# Editing an antibody against a Clostridiaceae glutaredoxin domain-containing protein

The target, a glutaredoxin domain-containing protein from Clostridiaceae: MKYLLITSKGCNRCEIAKKLLEENGMEFKEVDAFSPEGIDAILTYNTNTNPAIIDTINKRVYSISEFREFIRLKNI

The starting antibody Fv, numbered sequentially along its heavy (H:) and light (L:) chains: VH: EVKLLESGGGLVQPGGSQKLSCAASGFTFLVSFMSWVRQAPGKGLEWIGEIDGDGRFTNYTPSLKDKFIISRDNAKNTLYLQMSKVRSEDTALYYCARDDDYVLDYWGQGTTLTVSS VL: DIVMTQAAFSNPVTLGTSASISCRSSKSLLDYHGNDDLYWYLQKPGQSPQLLIYQGSKRFSGVPDRFSSSGSGTDFTLRISRVEAEDVGVYYCAQALENPVTFGGGTKLEIK

In silico complex, binder last:
Amino acid sequence: MKYLLITSKGCNRCEIAKKLLEENGMEFKEVDAFSPEGIDAILTYNTNTNPAIIDTINKRVYSISEFREFIRLKNI
Amino acid sequence: EVKLLESGGGLVQPGGSQKLSCAASGFTFLVSFMSWVRQAPGKGLEWIGEIDGDGRFTNYTPSLKDKFIISRDNAKNTLYLQMSKVRSEDTALYYCARDDDYVLDYWGQGTTLTVSS
Amino acid sequence: DIVMTQAAFSNPVTLGTSASISCRSSKSLLDYHGNDDLYWYLQKPGQSPQLLIYQGSKRFSGVPDRFSSSGSGTDFTLRISRVEAEDVGVYYCAQALENPVTFGGGTKLEIK
């Protein structure tokens, strides 16, 4: 999996992040923030947004806005 | 520099409708969440709601949900607030703000809506 | 909704001394990253609000270090050291842990 999508229950913006990854053809795994895998990812990548989008190959972390900007710049 | 400018306020009759605008510049508008906040005369701040970068997701203060519609036109770098069935308690200064992960880091000057009695 | 509570007025302060503004939330603002989802805004007379502090204690770009926020969970204090005349205005705390975003009622800082 290239991407991890860190989410939590009751997250209003998490569906936006999921659709953004899907619409751009990204291979991802959705991971609950409170699961062991989620806790490990949060600590390993030092995430600070909900949701958090993690590129595991390039070791980059994005908020939704940051990921939209990344996609925008990539398409130029 | 980030700039936000609200417009479209003025005097409105009770039960009427109004659409406010917020012109944005100095940042990549189409990737940013945006919020509307209002302030009644002599009162504090009340968050109305937000909209995502492409405009497909909106979220509102629940008690205001049926009164307001937030929209955006990314080709014009403009945010909108549509109001319906306005009442005297909707008299307020209306601000738009840039929303960076719920951080409202830049605010416009506001536009005043006055609902006549 | 999370209720944010502030006193409407601070004690008047002498220029160059310190002021403190309290904010209490009805629920802990600590998120799963270990940050308090607390914000401070200043509204100077006749102006729109401006961000001072975000994520509990982080100063926004351009905000002097004489502004600091302390506390955790439900009780927070904004401290302004060496108060200047330009610091006059209404200070709002806010939370964004849960929908809707809510503000405190605002605390007016007055100079003696």

Every structure here is computed, and every binding outcome is inferred from those models rather than measured.

## H:Tyr102 to Leu

What does H:Tyr102 to Leu, in CDR-H3, do to the starting design?

Prediction: binding is weaker. The tyrosine lies against target Arg13 and hydrogen-bonds to it. Leucine touches target Asn12 and Arg13 but has no polar group, which may suit this polar patch less well. New bonds elsewhere, including a salt bridge from H:Asp101 to target Arg13, do not compensate. The starting design remains the running best.

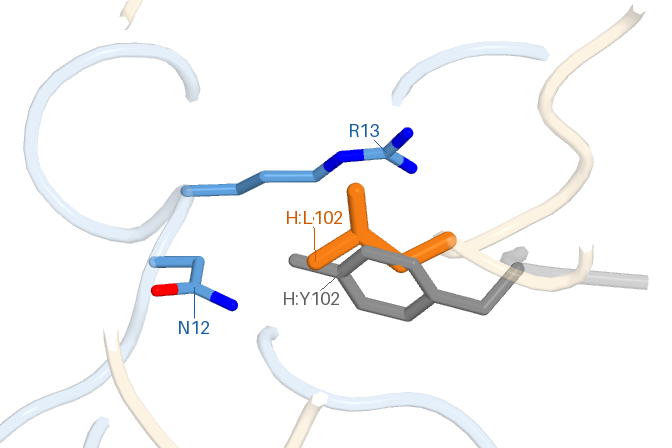
H:Tyr102 (gray) to Leu (orange), with target Asn12 and Arg13 in blue. Dashes in these pictures mark polar contacts in a single prediction; only those that persist from model to model count as bonds in the text.

## H:Thr28 to Tyr

How does the candidate with H:Thr28 to Tyr, in CDR-H1, fare?

Prediction: it binds much more weakly. Threonine rests against target Arg72, whereas tyrosine only grazes it, so the large ring may fit poorly here. Contacts also change around target Asn12, which loses H:Phe57 and gains hydrogen bonds from the light-chain backbone. Threonine stays.

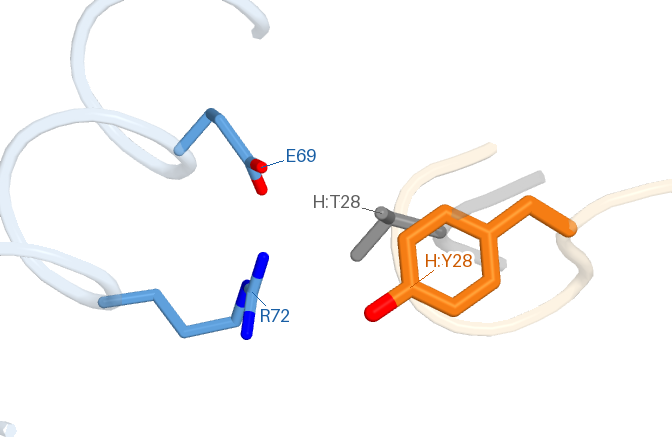
H:Thr28 to Tyr, with target Glu69 and Arg72.

## H:Val103 to Thr

What follows from H:Val103 to Thr in CDR-H3?

Prediction: binding becomes much stronger. Neither residue makes lasting contact with the target, but nearby H:Asp101 gains a hydrogen bond to target Thr49. Threonine keeps valine's branched shape and adds a hydroxyl, so it may act indirectly by settling the loop. This candidate becomes the running best.

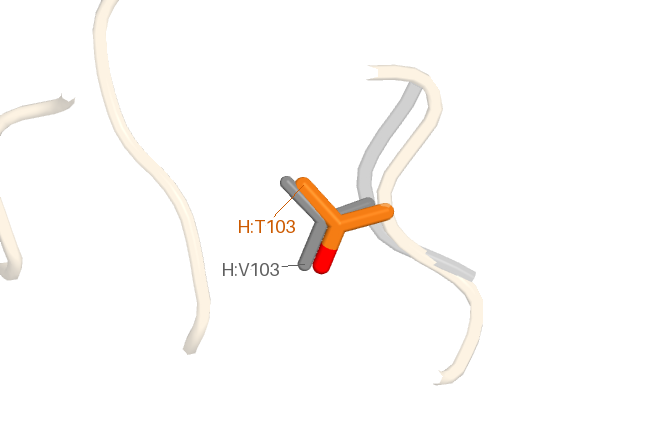
H:Val103 to Thr, with no target residue near enough to draw.

## H:Val31 to Arg and H:Tyr102 to Gln

What happens when H:Val31 to Arg is paired with H:Tyr102 to Gln?

Prediction: the pair binds much more weakly. In the running best, H:Val31 of CDR-H1 nestles against target Arg68 and Glu69 while its backbone hydrogen-bonds to target Ser65, and H:Tyr102 leans on target Arg13. The candidate cannot be placed reliably, so its contacts are unknown. A long, positive side chain could crowd or repel target Arg68, but this candidate cannot separate the edits. Both are dropped.

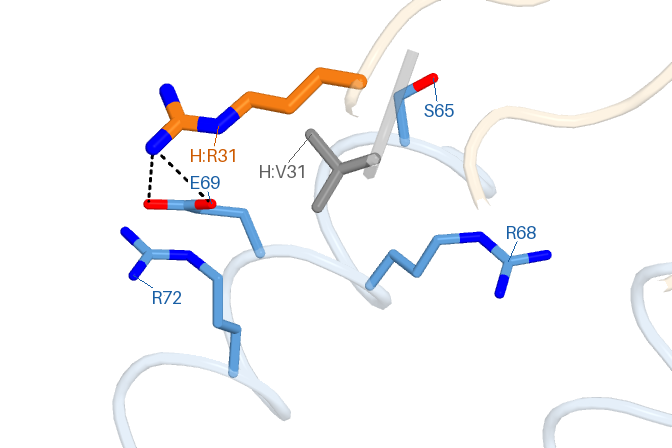
H:Val31 to Arg, with target Ser65, Arg68, Glu69 and Arg72.

## H:Asp99 to Glu and L:Tyr32 to Arg

How do H:Asp99 to Glu in CDR-H3 and L:Tyr32 to Arg in CDR-L1 affect binding?

Prediction: they weaken it greatly. Glutamate preserves the salt bridge to target Arg13. L:Tyr32 spans target Ser8, Ala33, Phe34, Ile42 and Asn50 and hydrogen-bonds to the last, while arginine loses both Ile42 and Asn50. A charge in this partly hydrophobic patch is a plausible cause, though the longer acid may also contribute. Neither edit is kept.

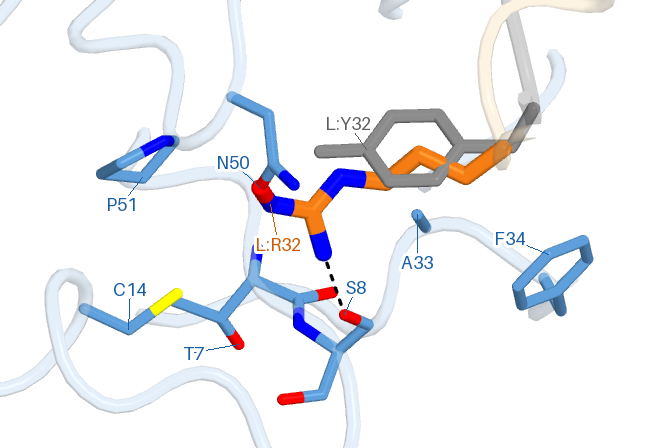
L:Tyr32 to Arg, with target residues including Ser8, Ala33, Phe34 and Asn50.

## H:Asp99 to Ile and H:Tyr102 to Met

What comes of combining H:Asp99 to Ile with H:Tyr102 to Met?

Prediction: much weaker binding results. Both original residues engage target Arg13, aspartate through a salt bridge and tyrosine through close contact. The model finds no dependable arrangement for this candidate. Nonpolar replacements may leave the arginine's charge poorly satisfied, although neither edit can be blamed alone. The running best stands.

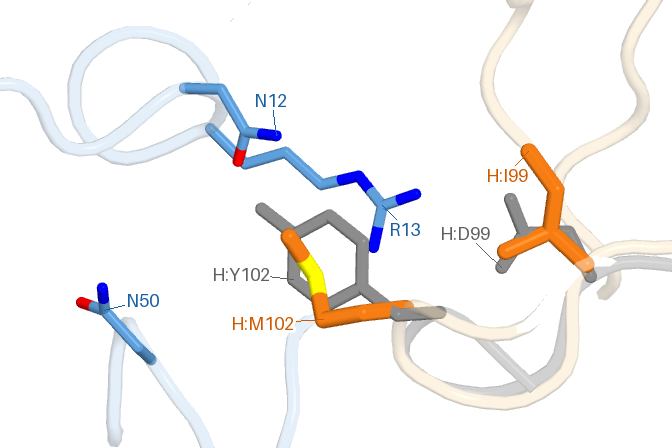
H:Asp99 to Ile and H:Tyr102 to Met, with target Asn12, Arg13 and Asn50.

## H:Asn59 to Phe

How does H:Asn59 to Phe, in CDR-H2, compare with the running best?

Prediction: binding is stronger. Asparagine scarcely reaches target Asn12, while phenylalanine settles against it, and the broader ring may fill out this part of the interface. H:Tyr102 also gains a hydrogen bond to the backbone of target Asn50. The gain comes despite H:Arg56 approaching the like charge of target Arg68. The edit is carried forward.

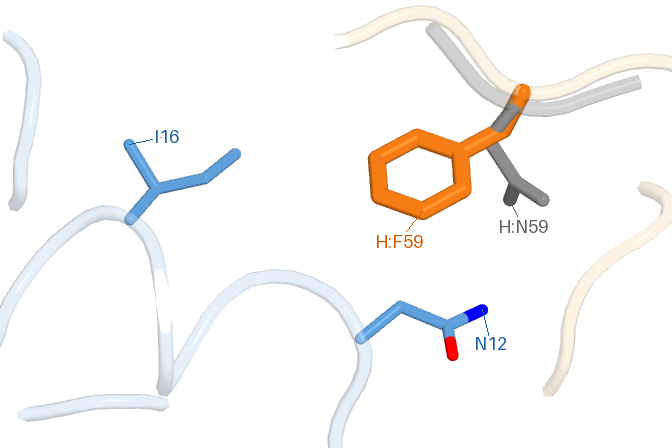
H:Asn59 to Phe, with target Asn12 and Ile16.

## H:Tyr102 to Glu

What is the effect of H:Tyr102 to Glu?

Prediction: binding is about the same. Glutamate still lies along target Arg13, though it forms no salt bridge and gives up the hydrogen bond to the backbone of target Asn50. Neither that bond nor the ring appears essential. Tyrosine is retained.

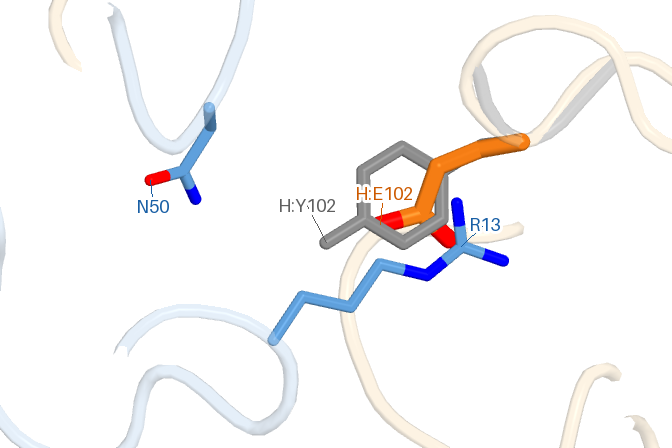
H:Tyr102 to Glu, with target Arg13 and Asn50.

## H:Gly53 to Asn

What does H:Gly53 to Asn, in CDR-H2, do?

Prediction: it makes binding much weaker. Glycine only brushes target Arg68. Asparagine hydrogen-bonds to it, but the antibody shifts, and CDR-H1 loses its contacts with target Arg72 and its backbone bond to target Ser65. The loop may need glycine's small size or backbone freedom more than a new hydrogen bond. Glycine stays.

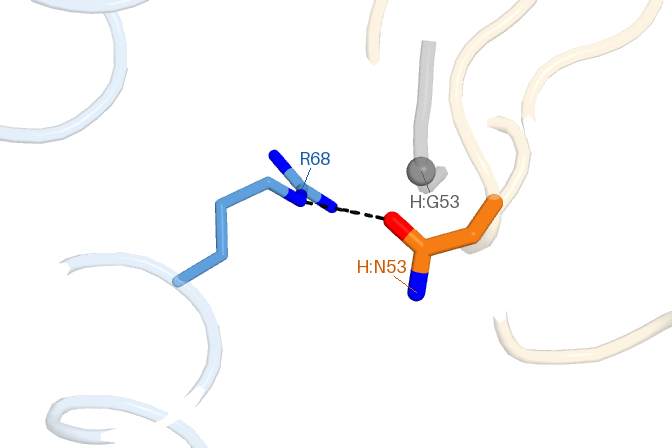
H:Gly53 to Asn, with target Arg68.

## L:Lys58 to Tyr

How does the design respond to L:Lys58 to Tyr in CDR-L2?

Prediction: binding hardly changes. Lysine has only marginal contact with target Asn48, and tyrosine has no persistent target partner. The position seems too peripheral for this edit to matter, and the running best is unchanged.

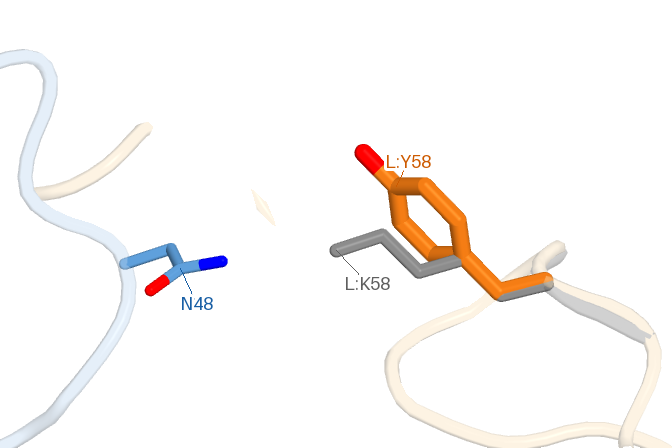
L:Lys58 to Tyr, with target Asn48.

## H:Asp54 to Trp and H:Asp101 to Gln

Where do H:Asp54 to Trp and H:Asp101 to Gln leave the design?

Prediction: binding falls sharply. Tryptophan, in CDR-H2, touches target Leu20 and Arg68 but cannot reproduce aspartate's salt bridge to Arg68. Glutamine, in CDR-H3, trades the hydrogen bond to target Thr49 for glancing contacts with target Arg13, Thr49 and Ser63. Either loss could matter, and both edits are discarded.

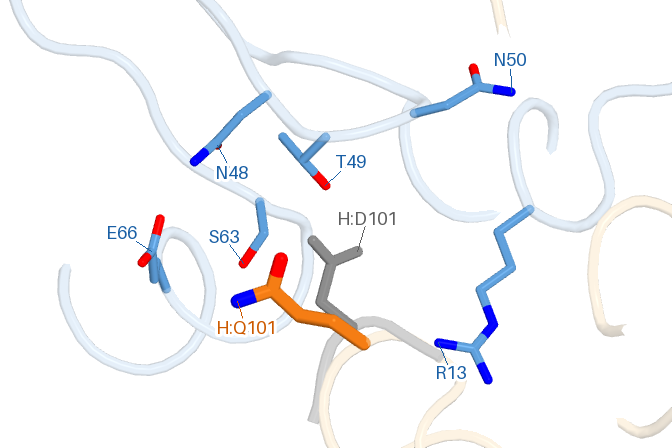
H:Asp101 to Gln, with target residues including Arg13, Thr49 and Ser63.

## H:Asp54 to Trp

What does H:Asp54 to Trp do on its own?

Prediction: binding is again much weaker. The salt bridge to target Arg68 disappears, and the ring lies against target Ile71, Arg72 and Asn75 as the antibody moves. CDR-H1 loses its hold on target Ser65 and Arg72. This edit is therefore enough for a large predicted loss, probably through lost charge, added bulk or both. Aspartate stays.

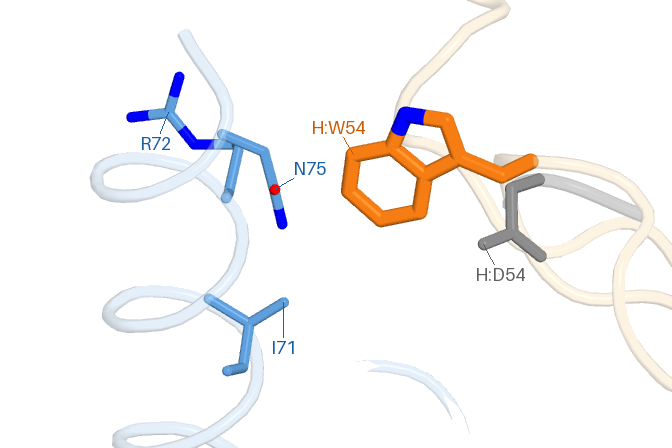
H:Asp54 to Trp, with the old binder laid onto the new pose beside target Ile71, Arg72 and Asn75.

## H:Phe59 to Tyr

What difference does H:Phe59 to Tyr make?

Prediction: binding is essentially level. Tyrosine does not maintain phenylalanine's contact with target Asn12, so that contact alone is unlikely to explain the earlier gain. Either aromatic ring seems acceptable, and phenylalanine remains.

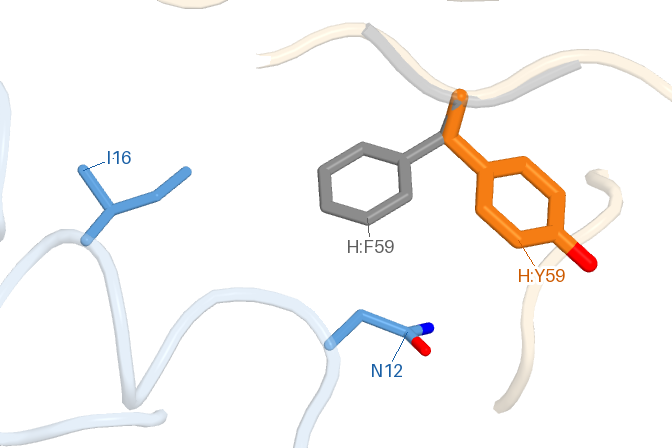
H:Phe59 to Tyr, with target Asn12 and Ile16.

## H:Leu30 to Glu

How does H:Leu30 to Glu, in CDR-H1, turn out?

Prediction: there is little change in binding. Both side chains rest against target Arg72, and glutamate forms no salt bridge with it. An opposite charge nearby does not guarantee a useful pairing. The running best keeps leucine.

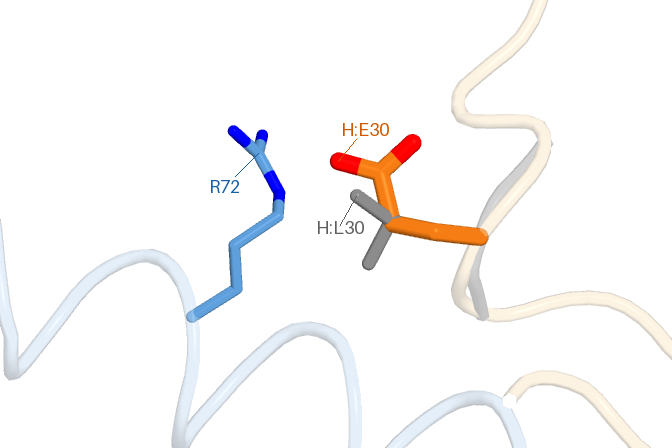
H:Leu30 to Glu, with target Arg72.

## H:Ser32 to Tyr and L:His33 to Asn

What do H:Ser32 to Tyr in CDR-H1 and L:His33 to Asn in CDR-L1 do together?

Prediction: they strengthen binding. Like serine, the new tyrosine only skims target Ser65. Asparagine keeps histidine's hydrogen bonds to target Thr47 and the backbone of target Thr49, but loses the one to the Thr47 backbone.

Elsewhere, H:Val31 fits against target Ser65, H:Asp101 against target Ser63 and L:Tyr32 against target Ile6, while H:Arg56 is no longer close to target Arg68. A better overall fit may explain the gain, but neither edit can be credited separately. Both join the running best.

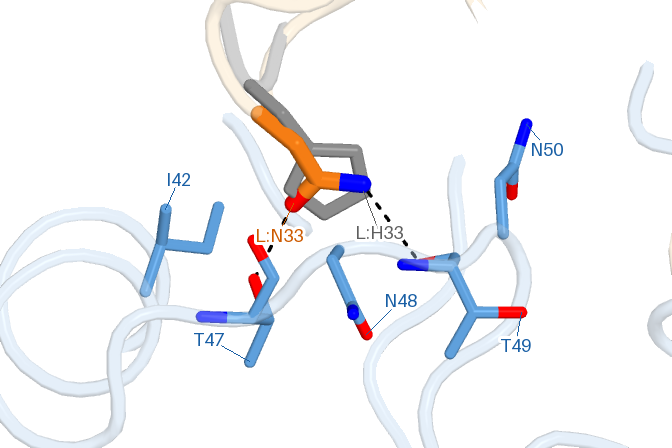
L:His33 to Asn, with target Ile42, Thr47, Asn48, Thr49 and Asn50.

## H:Tyr102 to Gln

What happens with H:Tyr102 to Gln alone?

Prediction: binding stays much as it is. Like glutamate, glutamine holds the contact with target Arg13 and loses the bond to the backbone of target Asn50. This points to H:Val31 to Arg as the likelier cause of the earlier pair's predicted loss, although the surrounding design now differs. Tyrosine stays.

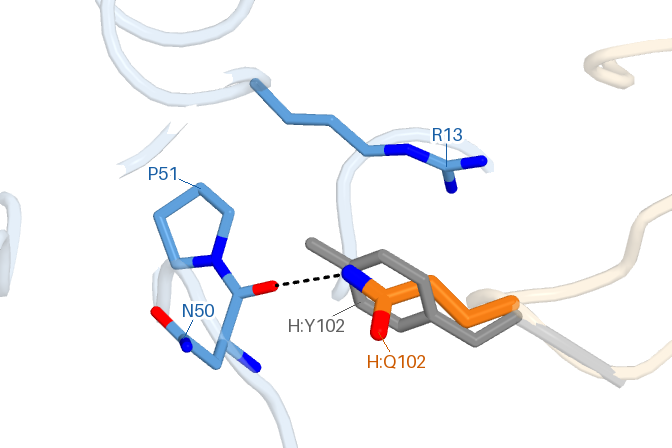
H:Tyr102 to Gln, with target Arg13, Asn50 and Pro51.

## The overall best design

Which candidate comes out ahead?

The best carries H:Val103 to Thr, H:Asn59 to Phe, H:Ser32 to Tyr and L:His33 to Asn. Its interface is modelled with confidence, and its predicted binding is much stronger than the starting design's.

Its sequence: VH: EVKLLESGGGLVQPGGSQKLSCAASGFTFLVYFMSWVRQAPGKGLEWIGEIDGDGRFTFYTPSLKDKFIISRDNAKNTLYLQMSKVRSEDTALYYCARDDDYTLDYWGQGTTLTVSS VL: DIVMTQAAFSNPVTLGTSASISCRSSKSLLDYNGNDDLYWYLQKPGQSPQLLIYQGSKRFSGVPDRFSSSGSGTDFTLRISRVEAEDVGVYYCAQALENPVTFGGGTKLEIK

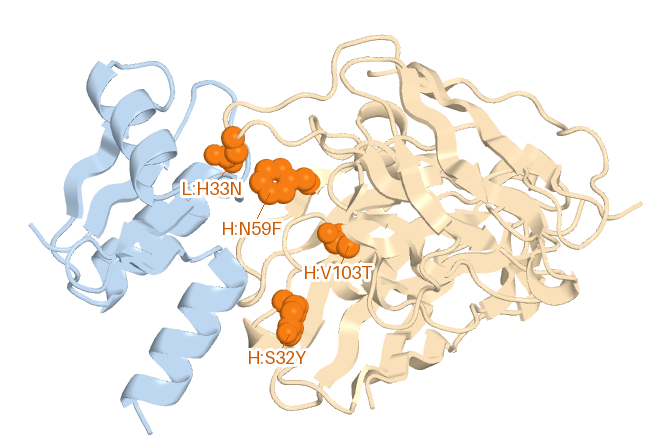
The final complex, with the target pale blue, the binder pale orange and the side chains that differ from the start as orange spheres.

## What the target wants from a binder

The predictions favor acids facing the target's arginines: H:Glu50 and H:Asp99 at Arg13, and H:Asp52 and H:Asp54 at Arg68. H:Arg56 supplies the reverse pairing with target Glu23. Of these positions, only H:Asp54 is edited alone.

Aromatic rings provide much of the modelled packing. H:Phe33, H:Phe57 and H:Phe59 surround target Ile16, and L:Tyr32 covers the patch around target Phe34 and Ile42. The target's polar loop from Thr47 to Asn50 takes hydrogen-bonding partners such as L:Asn33 and H:Asp101, with threonine preferred to valine at H:103. At H:102, polar tyrosine, glutamate and glutamine perform similarly, while leucine is disfavored.

The predictions favor keeping H:Thr28, H:Gly53, H:Asp54 and probably H:Val31 compact beside target Arg68 and Arg72. They argue against added bulk at those positions and, less certainly, against a positive charge at L:32 or nonpolar replacements around target Arg13.